# Designing a minibinder for a PilZ domain-containing protein

The binder covers a helical face of a PilZ domain-containing protein from Sphingomonas, along with neighbouring loop residues. This surface mixes leucines, a tyrosine and a threonine with charged side chains, and the 72-residue minibinder meets it with its third and fourth helices.

Target sequence: MPDQAMAIQETRSEPRDEVMHRTRATDGEGNGVKLVLVNVSPSGLMARCDRDPVAGDLLRVVLPIIGEVVAQVRWSLGGRIGCSFDSTIPLKAYYGMLTAMLRNS

Starting binder sequence: MKELLREALEGGKSVDSILNFIDSVIDGGASLELMIDLFERAIAFYTDHGNFKSARKVVHRYARRKREVLAQ

Here is the predicted structure of the unmutated complex.
Amino acid sequence: MPDQAMAIQETRSEPRDEVMHRTRATDGEGNGVKLVLVNVSPSGLMARCDRDPVAGDLLRVVLPIIGEVVAQVRWSLGGRIGCSFDSTIPLKAYYGMLTAMLRNS
Amino acid sequence: MKELLREALEGGKSVDSILNFIDSVIDGGASLELMIDLFERAIAFYTDHGNFKSARKVVHRYARRKREVLAQ
């Protein structure tokens, strides 16, 4: 769902932040994966992906400031993937990451 | 401008006052470099003090203003 639902819906789920950040990941076979991150949160991301992974696949995704994180694919549809991180990014580091993404966009 | 921002942040001005100040500097013709520096200083201040609500608000304004300036 687009973020208009977040602006209207008062929810306890963590907010997602819209970004446009090109990066790369490595799949479980060691193959390179190109990603364009389109939103992020402390616990996950949605990206356009140049491959077609399946739910359950693990990706090692490079994030600014944070470095490499393990993300599990939760869904893959129409060239987009939704992933959850194996551990939540601490908020101080998360906002540092967002700042770096904005500087380089 | 950096010193005025620092004084306002350390003086406990509301995040809306901080954003109004940064907006006025941008509207007055600040360079992209200065705009980035002011937003990043504010975000760093709020995150260093654990004020993630304010940090988030500044991040959203930064994204919007950068987009507006680059579209000009």
């Amino acid at each position: 769902m687009p973020d208009q639902a977040m602006a209207i819906q008062e929810t306890r789920s963590e907010p997602r932040d819209e970004v446009m950040h090109r990066t790369r990941a490595t799949d479980g076979e060691g193959n390179g994966v190109k990603l364009v991150l389109v939103n992020v949160s402390p616990s996950g991301l949605m990206a356009r992906c140049d491959r077609d992974p399946v739910a359950g696949d693990l990706l090692r995704v490079v994030l600014p400031i944070i470095g490499e994180v393990v993300a599990q694919v939760r869904w893959s549809l129409g060239g987009r993937i939704g992933c959850s991180f194996d551990s939540t990014i601490p908020l101080k580091a998360y906002y540092g990451m967002l700042t770096a993404m904005l500087r380089n966009s | 401008m950096k010193e005025l921002l620092r004084e306002a942040l350390e003086g406990g001005k509301s995040v809306d006052s901080i954003l109004n100040f940064i907006d006025s500097v941008i509207d007055g013709g600040a360079s992209l470099e200065l705009m980035i520096d002011l937003f990043e200083r504010a975000i760093a201040f709020y995150t260093d003090h654990g004020n993630f609500k304010s940090a988030r608000k500044v991040v959203h304004r930064y994204a919007r203003r950068k987009r507006e300036v680059l579209a000009q």

All structures and outcomes here are computed predictions, with no experiment behind them. Each design makes one substitution in the current lead, the best design so far, beginning with the starting binder.

## Helix 3 along the target helix

Q: Does I43S bring about stronger predicted binding than that of the starting binder?

A: Yes, much stronger binding is predicted. On binder helix 3, Ile43 only grazes the target's Thr99, whereas Ser43 hydrogen-bonds to it. A small hydroxyl-bearing side chain probably suits this polar neighbour. Although the binder's Val59 loses its contact with the target's Tyr95, this design becomes the current lead.

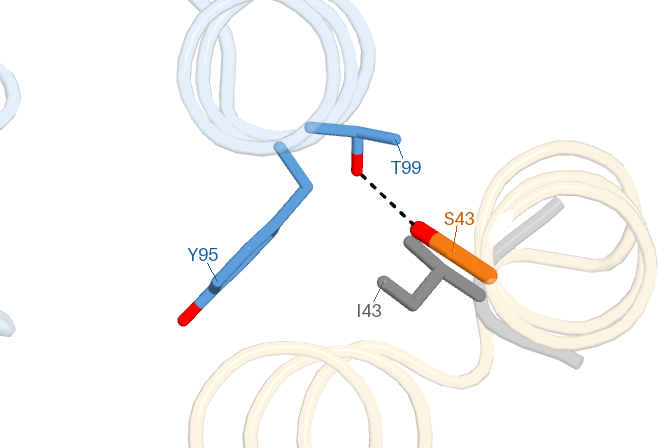
I43S is shown with the old side chain in gray, the new one in orange, and target residues Tyr95 and Thr99 in blue. These views use one predicted model apiece and draw its polar contacts as dashes; the text goes by what most predictions agree on, which may be fewer bonds.

Q: Rate E40L: is it predicted to help, hurt, or be neutral?

A: It is predicted to hurt badly. Glu40, on binder helix 3, rests against the target's Thr99 and Arg103 and forms a salt bridge with the latter. Leucine cannot pair with that charge, but the variant has no reliable modelled arrangement to confirm this explanation. Glu40 stays.

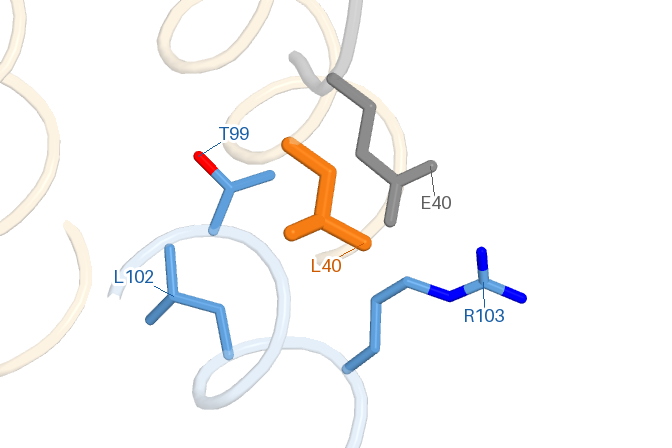
E40L is shown beside target residues Thr99, Leu102 and Arg103.

Q: Is the T47I variant predicted to be the better binder here?

A: Yes, predicted better. Thr47, on binder helix 3, lies against the target's Lys92; Ile47 keeps that contact and also reaches the target's Tyr95. The larger nonpolar side chain plausibly covers the ring and the lysine's hydrocarbon stem more fully. Ile47 joins Ser43 in the current lead.

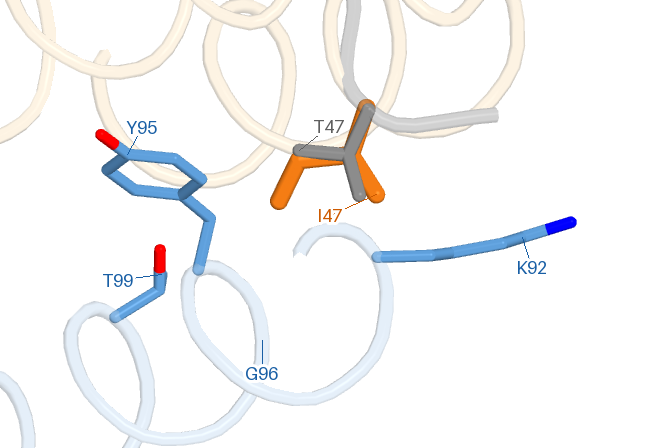
T47I is shown with target residues Lys92, Tyr95, Gly96 and Thr99.

Q: Does E40T give stronger predicted binding than the current lead?

A: No, predicted binding weakens. The binder's Thr40 touches the target's Thr99 but gives up glutamate's packing and salt bridge with the target's Arg103. The new contact apparently does not make up the difference, and the lead is unchanged.

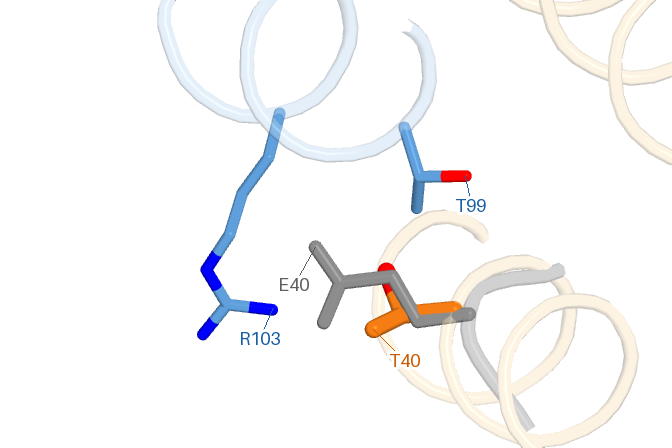
E40T is shown near target residues Thr99 and Arg103.

## Around the target's Leu102 and Arg103

Q: Rate the predicted effect of Y62I: helps, hurts, or neutral?

A: It hurts greatly in the prediction. Tyr62, on binder helix 4, leans on the target's Leu102 and hydrogen-bonds to the backbone of its Arg103. Isoleucine has neither ring nor hydroxyl, a likely reason for the loss, though the variant cannot be placed with confidence. Tyr62 is retained.

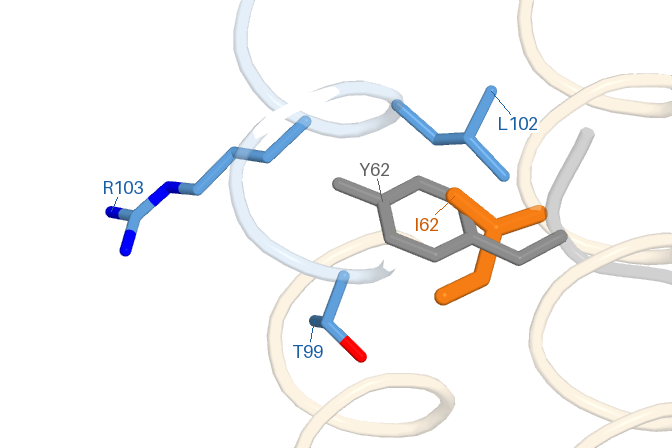
Y62I is shown with target residues Thr99, Leu102 and Arg103.

Q: Is the K66A variant predicted to be the better binder?

A: No, predicted far worse. Lys66, on binder helix 4, hydrogen-bonds to the target backbone at Leu102 and Arg103, near the end of the helix, where carbonyl groups are often available. Alanine's methyl group cannot donate such bonds, and the variant's placement is uncertain. The lead keeps lysine.

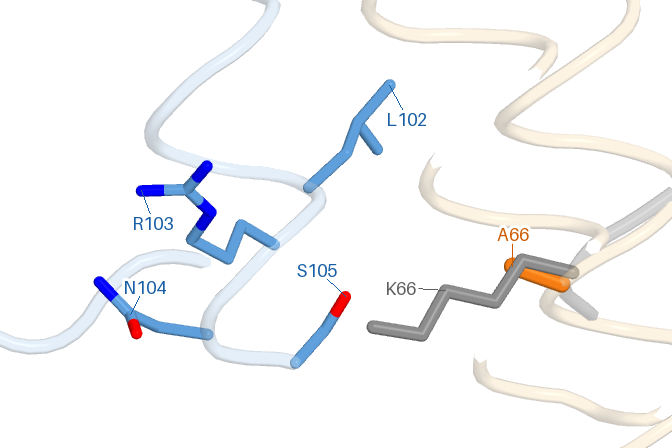
K66A is shown beside target residues Leu102, Arg103, Asn104 and Ser105.

Q: Does A63S strengthen predicted binding over the current lead?

A: No; predicted binding roughly matches it. Both alanine and serine at this position on binder helix 4 sit against the target's Leu102, and the added hydroxyl shows no hydrogen bond to the target. Either small residue seems acceptable, and Ala63 stays.

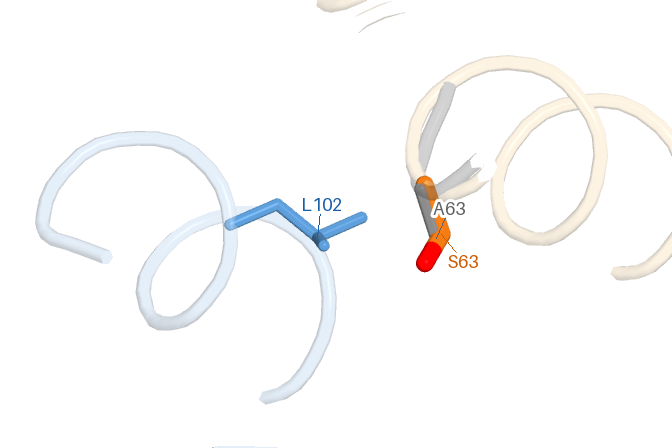
A63S is shown next to target residue Leu102.

Q: Rate E40D: is it expected to help, hurt, or be neutral?

A: It is expected to hurt severely, so the lead stands. Like glutamate, the binder's Asp40 contacts the target's Arg103 and forms a salt bridge with it, so the contacts do not explain the drop. Being one methylene shorter, aspartate may pair with poorer geometry.

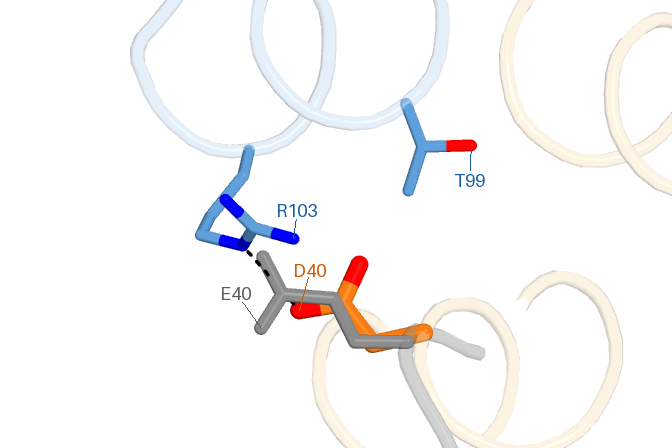
E40D is shown with target residues Thr99 and Arg103.

Q: Is the K66G variant predicted to bind better than the current lead?

A: No, predicted much worse. The binder's Lys66 bonds to the backbone of the target's Leu102 and Arg103, while Gly66 makes no lasting contact with the target. Glycine can also loosen a helix, but helix-friendly alanine fares badly too, which points to the missing lysine side chain. The substitution is dropped.

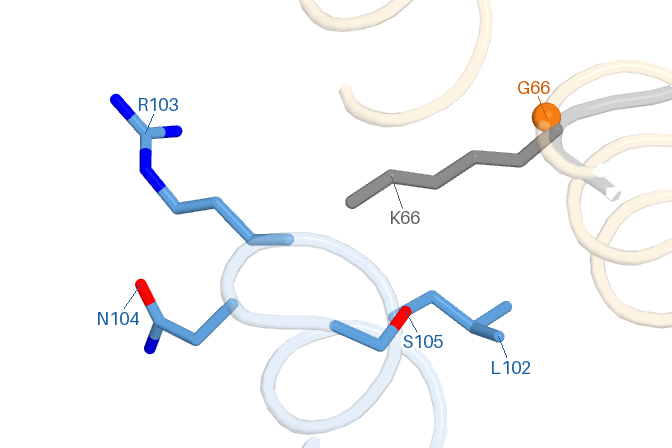
K66G is shown near target residues Leu102, Arg103, Asn104 and Ser105.

Q: Does K66R bring about stronger predicted binding than that of the current lead?

A: No, predicted binding weakens, though less than with alanine or glycine. The binder's Arg66 keeps the backbone hydrogen bond to the target's Leu102, packs against that residue and adds a bond to the target's Ser105, but loses the one to Arg103. A long, positively charged donor seems useful here, with lysine fitting better, and Lys66 remains.

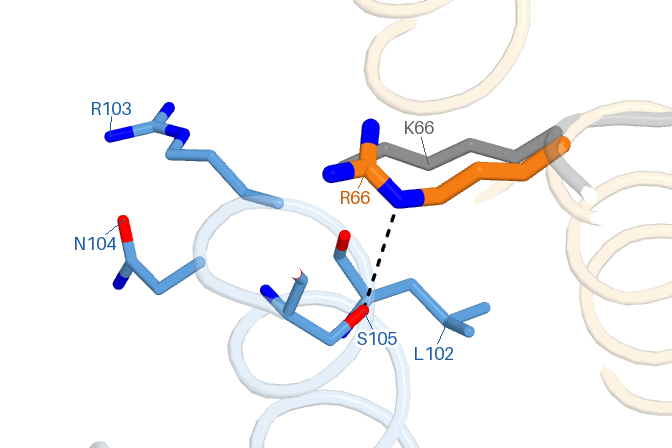
K66R is shown with target residues Leu102, Arg103, Asn104 and Ser105.

## The target's Thr99, Tyr95 and nearby loop

Q: Rate the predicted effect of S43I: helps, hurts, or neutral?

A: It hurts by a wide margin in the prediction. Restoring the binder's original isoleucine trades the hydrogen bond to the target's Thr99 for a glancing touch. Serine thus keeps its advantage with Ile47 present, and it stays.

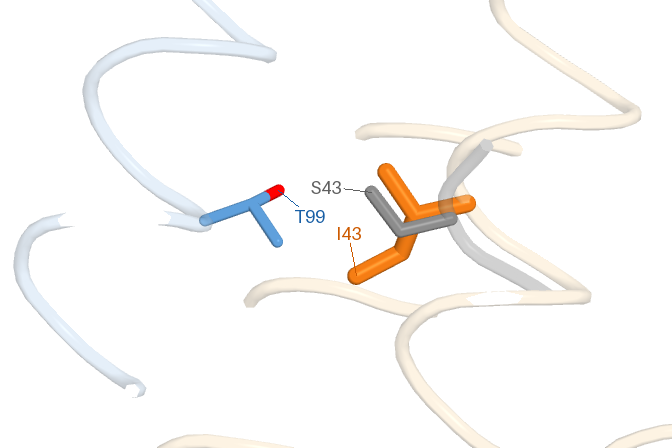
S43I is shown beside target residue Thr99.

Q: Is the R56F variant predicted to be the better binder here?

A: No, predicted far worse. Arg56, on binder helix 4, lies against the target's Tyr95 and forms a salt bridge with Asp17 in a target loop. Phenylalanine preserves only the tyrosine contact, suggesting that ring packing cannot replace the charge pair. Arg56 is kept.

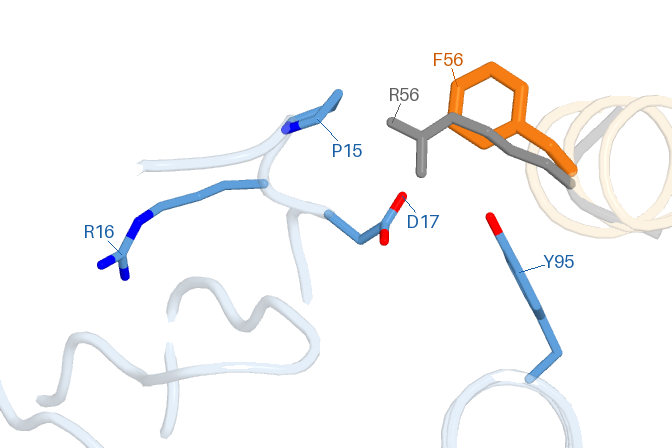
R56F is shown with target residues Pro15, Arg16, Asp17 and Tyr95.

Q: Does F52D give stronger predicted binding than the current lead?

A: No, predicted binding weakens sharply. Phe52, on binder helix 4, nestles against the target's Leu91, Lys92 and Tyr95. Asp52 still touches Leu91 and Tyr95 but loses Lys92, despite their opposite charges. A small carboxylate is probably a poor match for this largely nonpolar patch, and Phe52 stays.

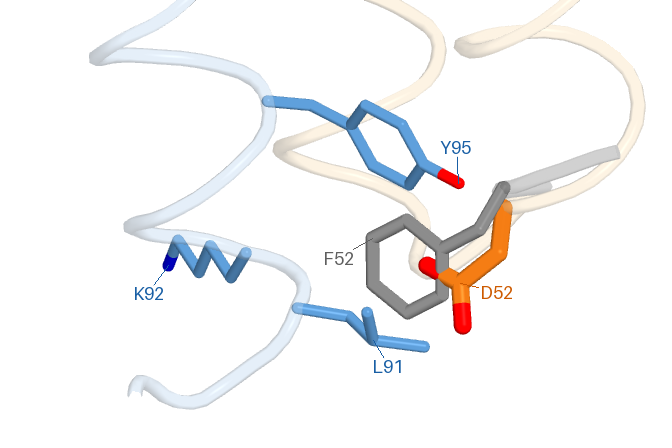
F52D is shown among target residues Leu91, Lys92 and Tyr95.

Q: Rate S43L: is it predicted to help, hurt, or be neutral?

A: It is predicted to hurt greatly. The binder's Leu43 presses against the target's Thr99 without serine's hydrogen bond, and the binder's Ala63 loses contact with the target's Leu102. Both bulky nonpolar residues tried here fare poorly, perhaps through size, the missing hydroxyl, or both. The lead retains Ser43.

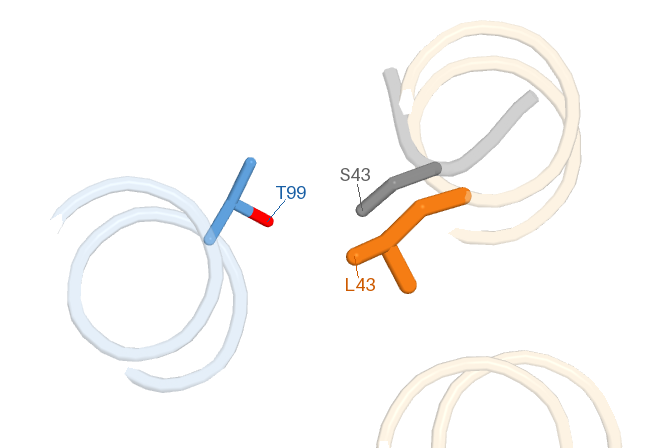
S43L is shown next to target residue Thr99.

## Helix 3 opposite the target's Arg103

Q: Is the E40K variant predicted to be the better binder?

A: No, predicted much worse. The substitution replaces the binder's salt-bridge partner for the target's Arg103 with a positive charge. Repulsion is plausible, although no dependable arrangement emerges to show it. Glu40 stays.

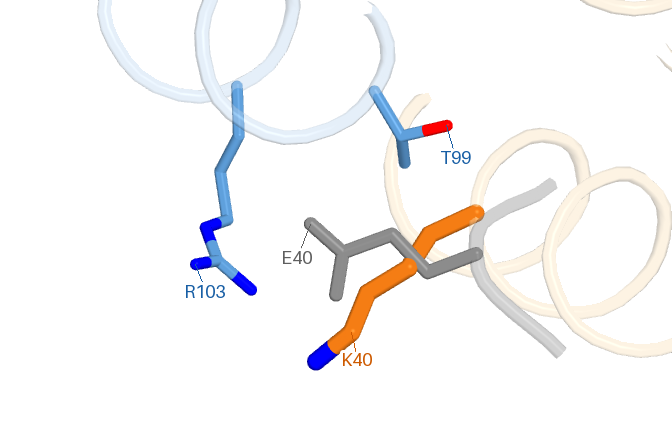
E40K is shown with target residues Thr99 and Arg103.

Q: Does I36D strengthen predicted binding over the current lead?

A: Yes, stronger binding is predicted. Ile36, on binder helix 3, scarcely reaches the target's Arg103, whereas Asp36 packs against it. The binder's neighbouring Asp37 gains a salt bridge to that arginine, and its Ser43 gains packing against the target's Thr99. Extra negative charge may help settle the arginine against helix 3. This design becomes the current lead.

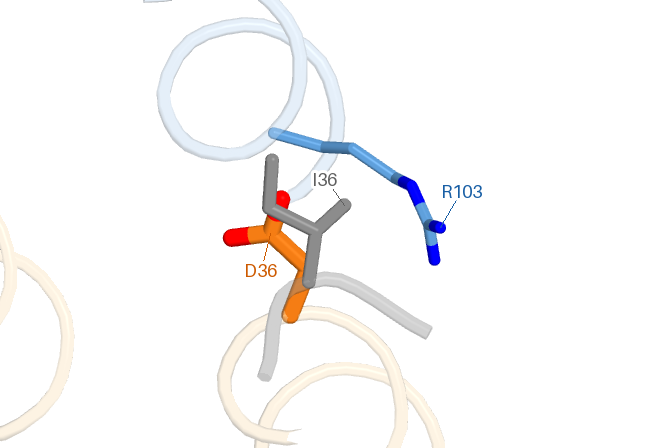
I36D is shown beside target residue Arg103.

## The whole interface

The best design overall carries I43S, T47I and I36D. It is predicted to be far better than the starting binder, and its interface is modelled with confidence.

Final binder sequence: MKELLREALEGGKSVDSILNFIDSVIDGGASLELMDDLFERASAFYIDHGNFKSARKVVHRYARRKREVLAQ

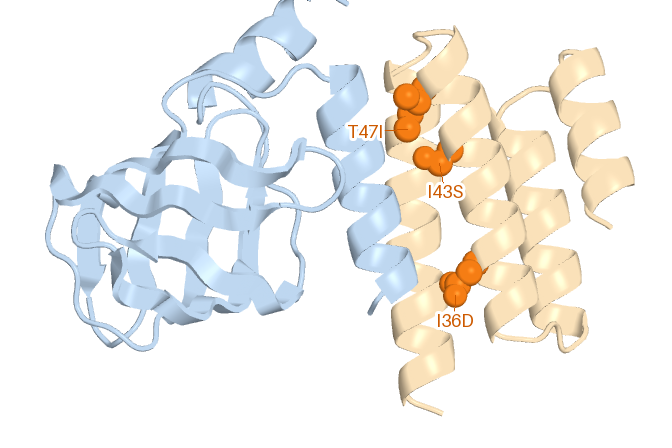
The final complex is shown with the target in pale blue, the binder in pale orange, and the side chains changed by I36D, I43S and T47I as orange spheres.

On binder helix 3, the predictions favor an acidic cluster of Asp36, Asp37 and Glu40 around the target's Arg103. Position 40 prefers glutamate over every alternative tried, and charge alone does not explain this, since threonine costs less than aspartate. Farther along, they favor small, polar Ser43 facing the target's Thr99, and nonpolar Ile47 against the target's Lys92 and Tyr95.

On binder helix 4, they favor aromatic Phe52 on the patch around the target's Tyr95, and positively charged Arg56 paired with the target's Asp17. The binder's Tyr62 and Lys66 supply hydrogen bonds to the backbone at the end of the target helix, while position 63 accepts alanine or serine.

The predictions argue against bulky nonpolar residues at binder position 43, aspartate at 52, phenylalanine at 56 and isoleucine at 62. They also discourage shortening, neutralizing or reversing the charge of Glu40, and replacing Lys66, especially with a residue too small to reach the target backbone.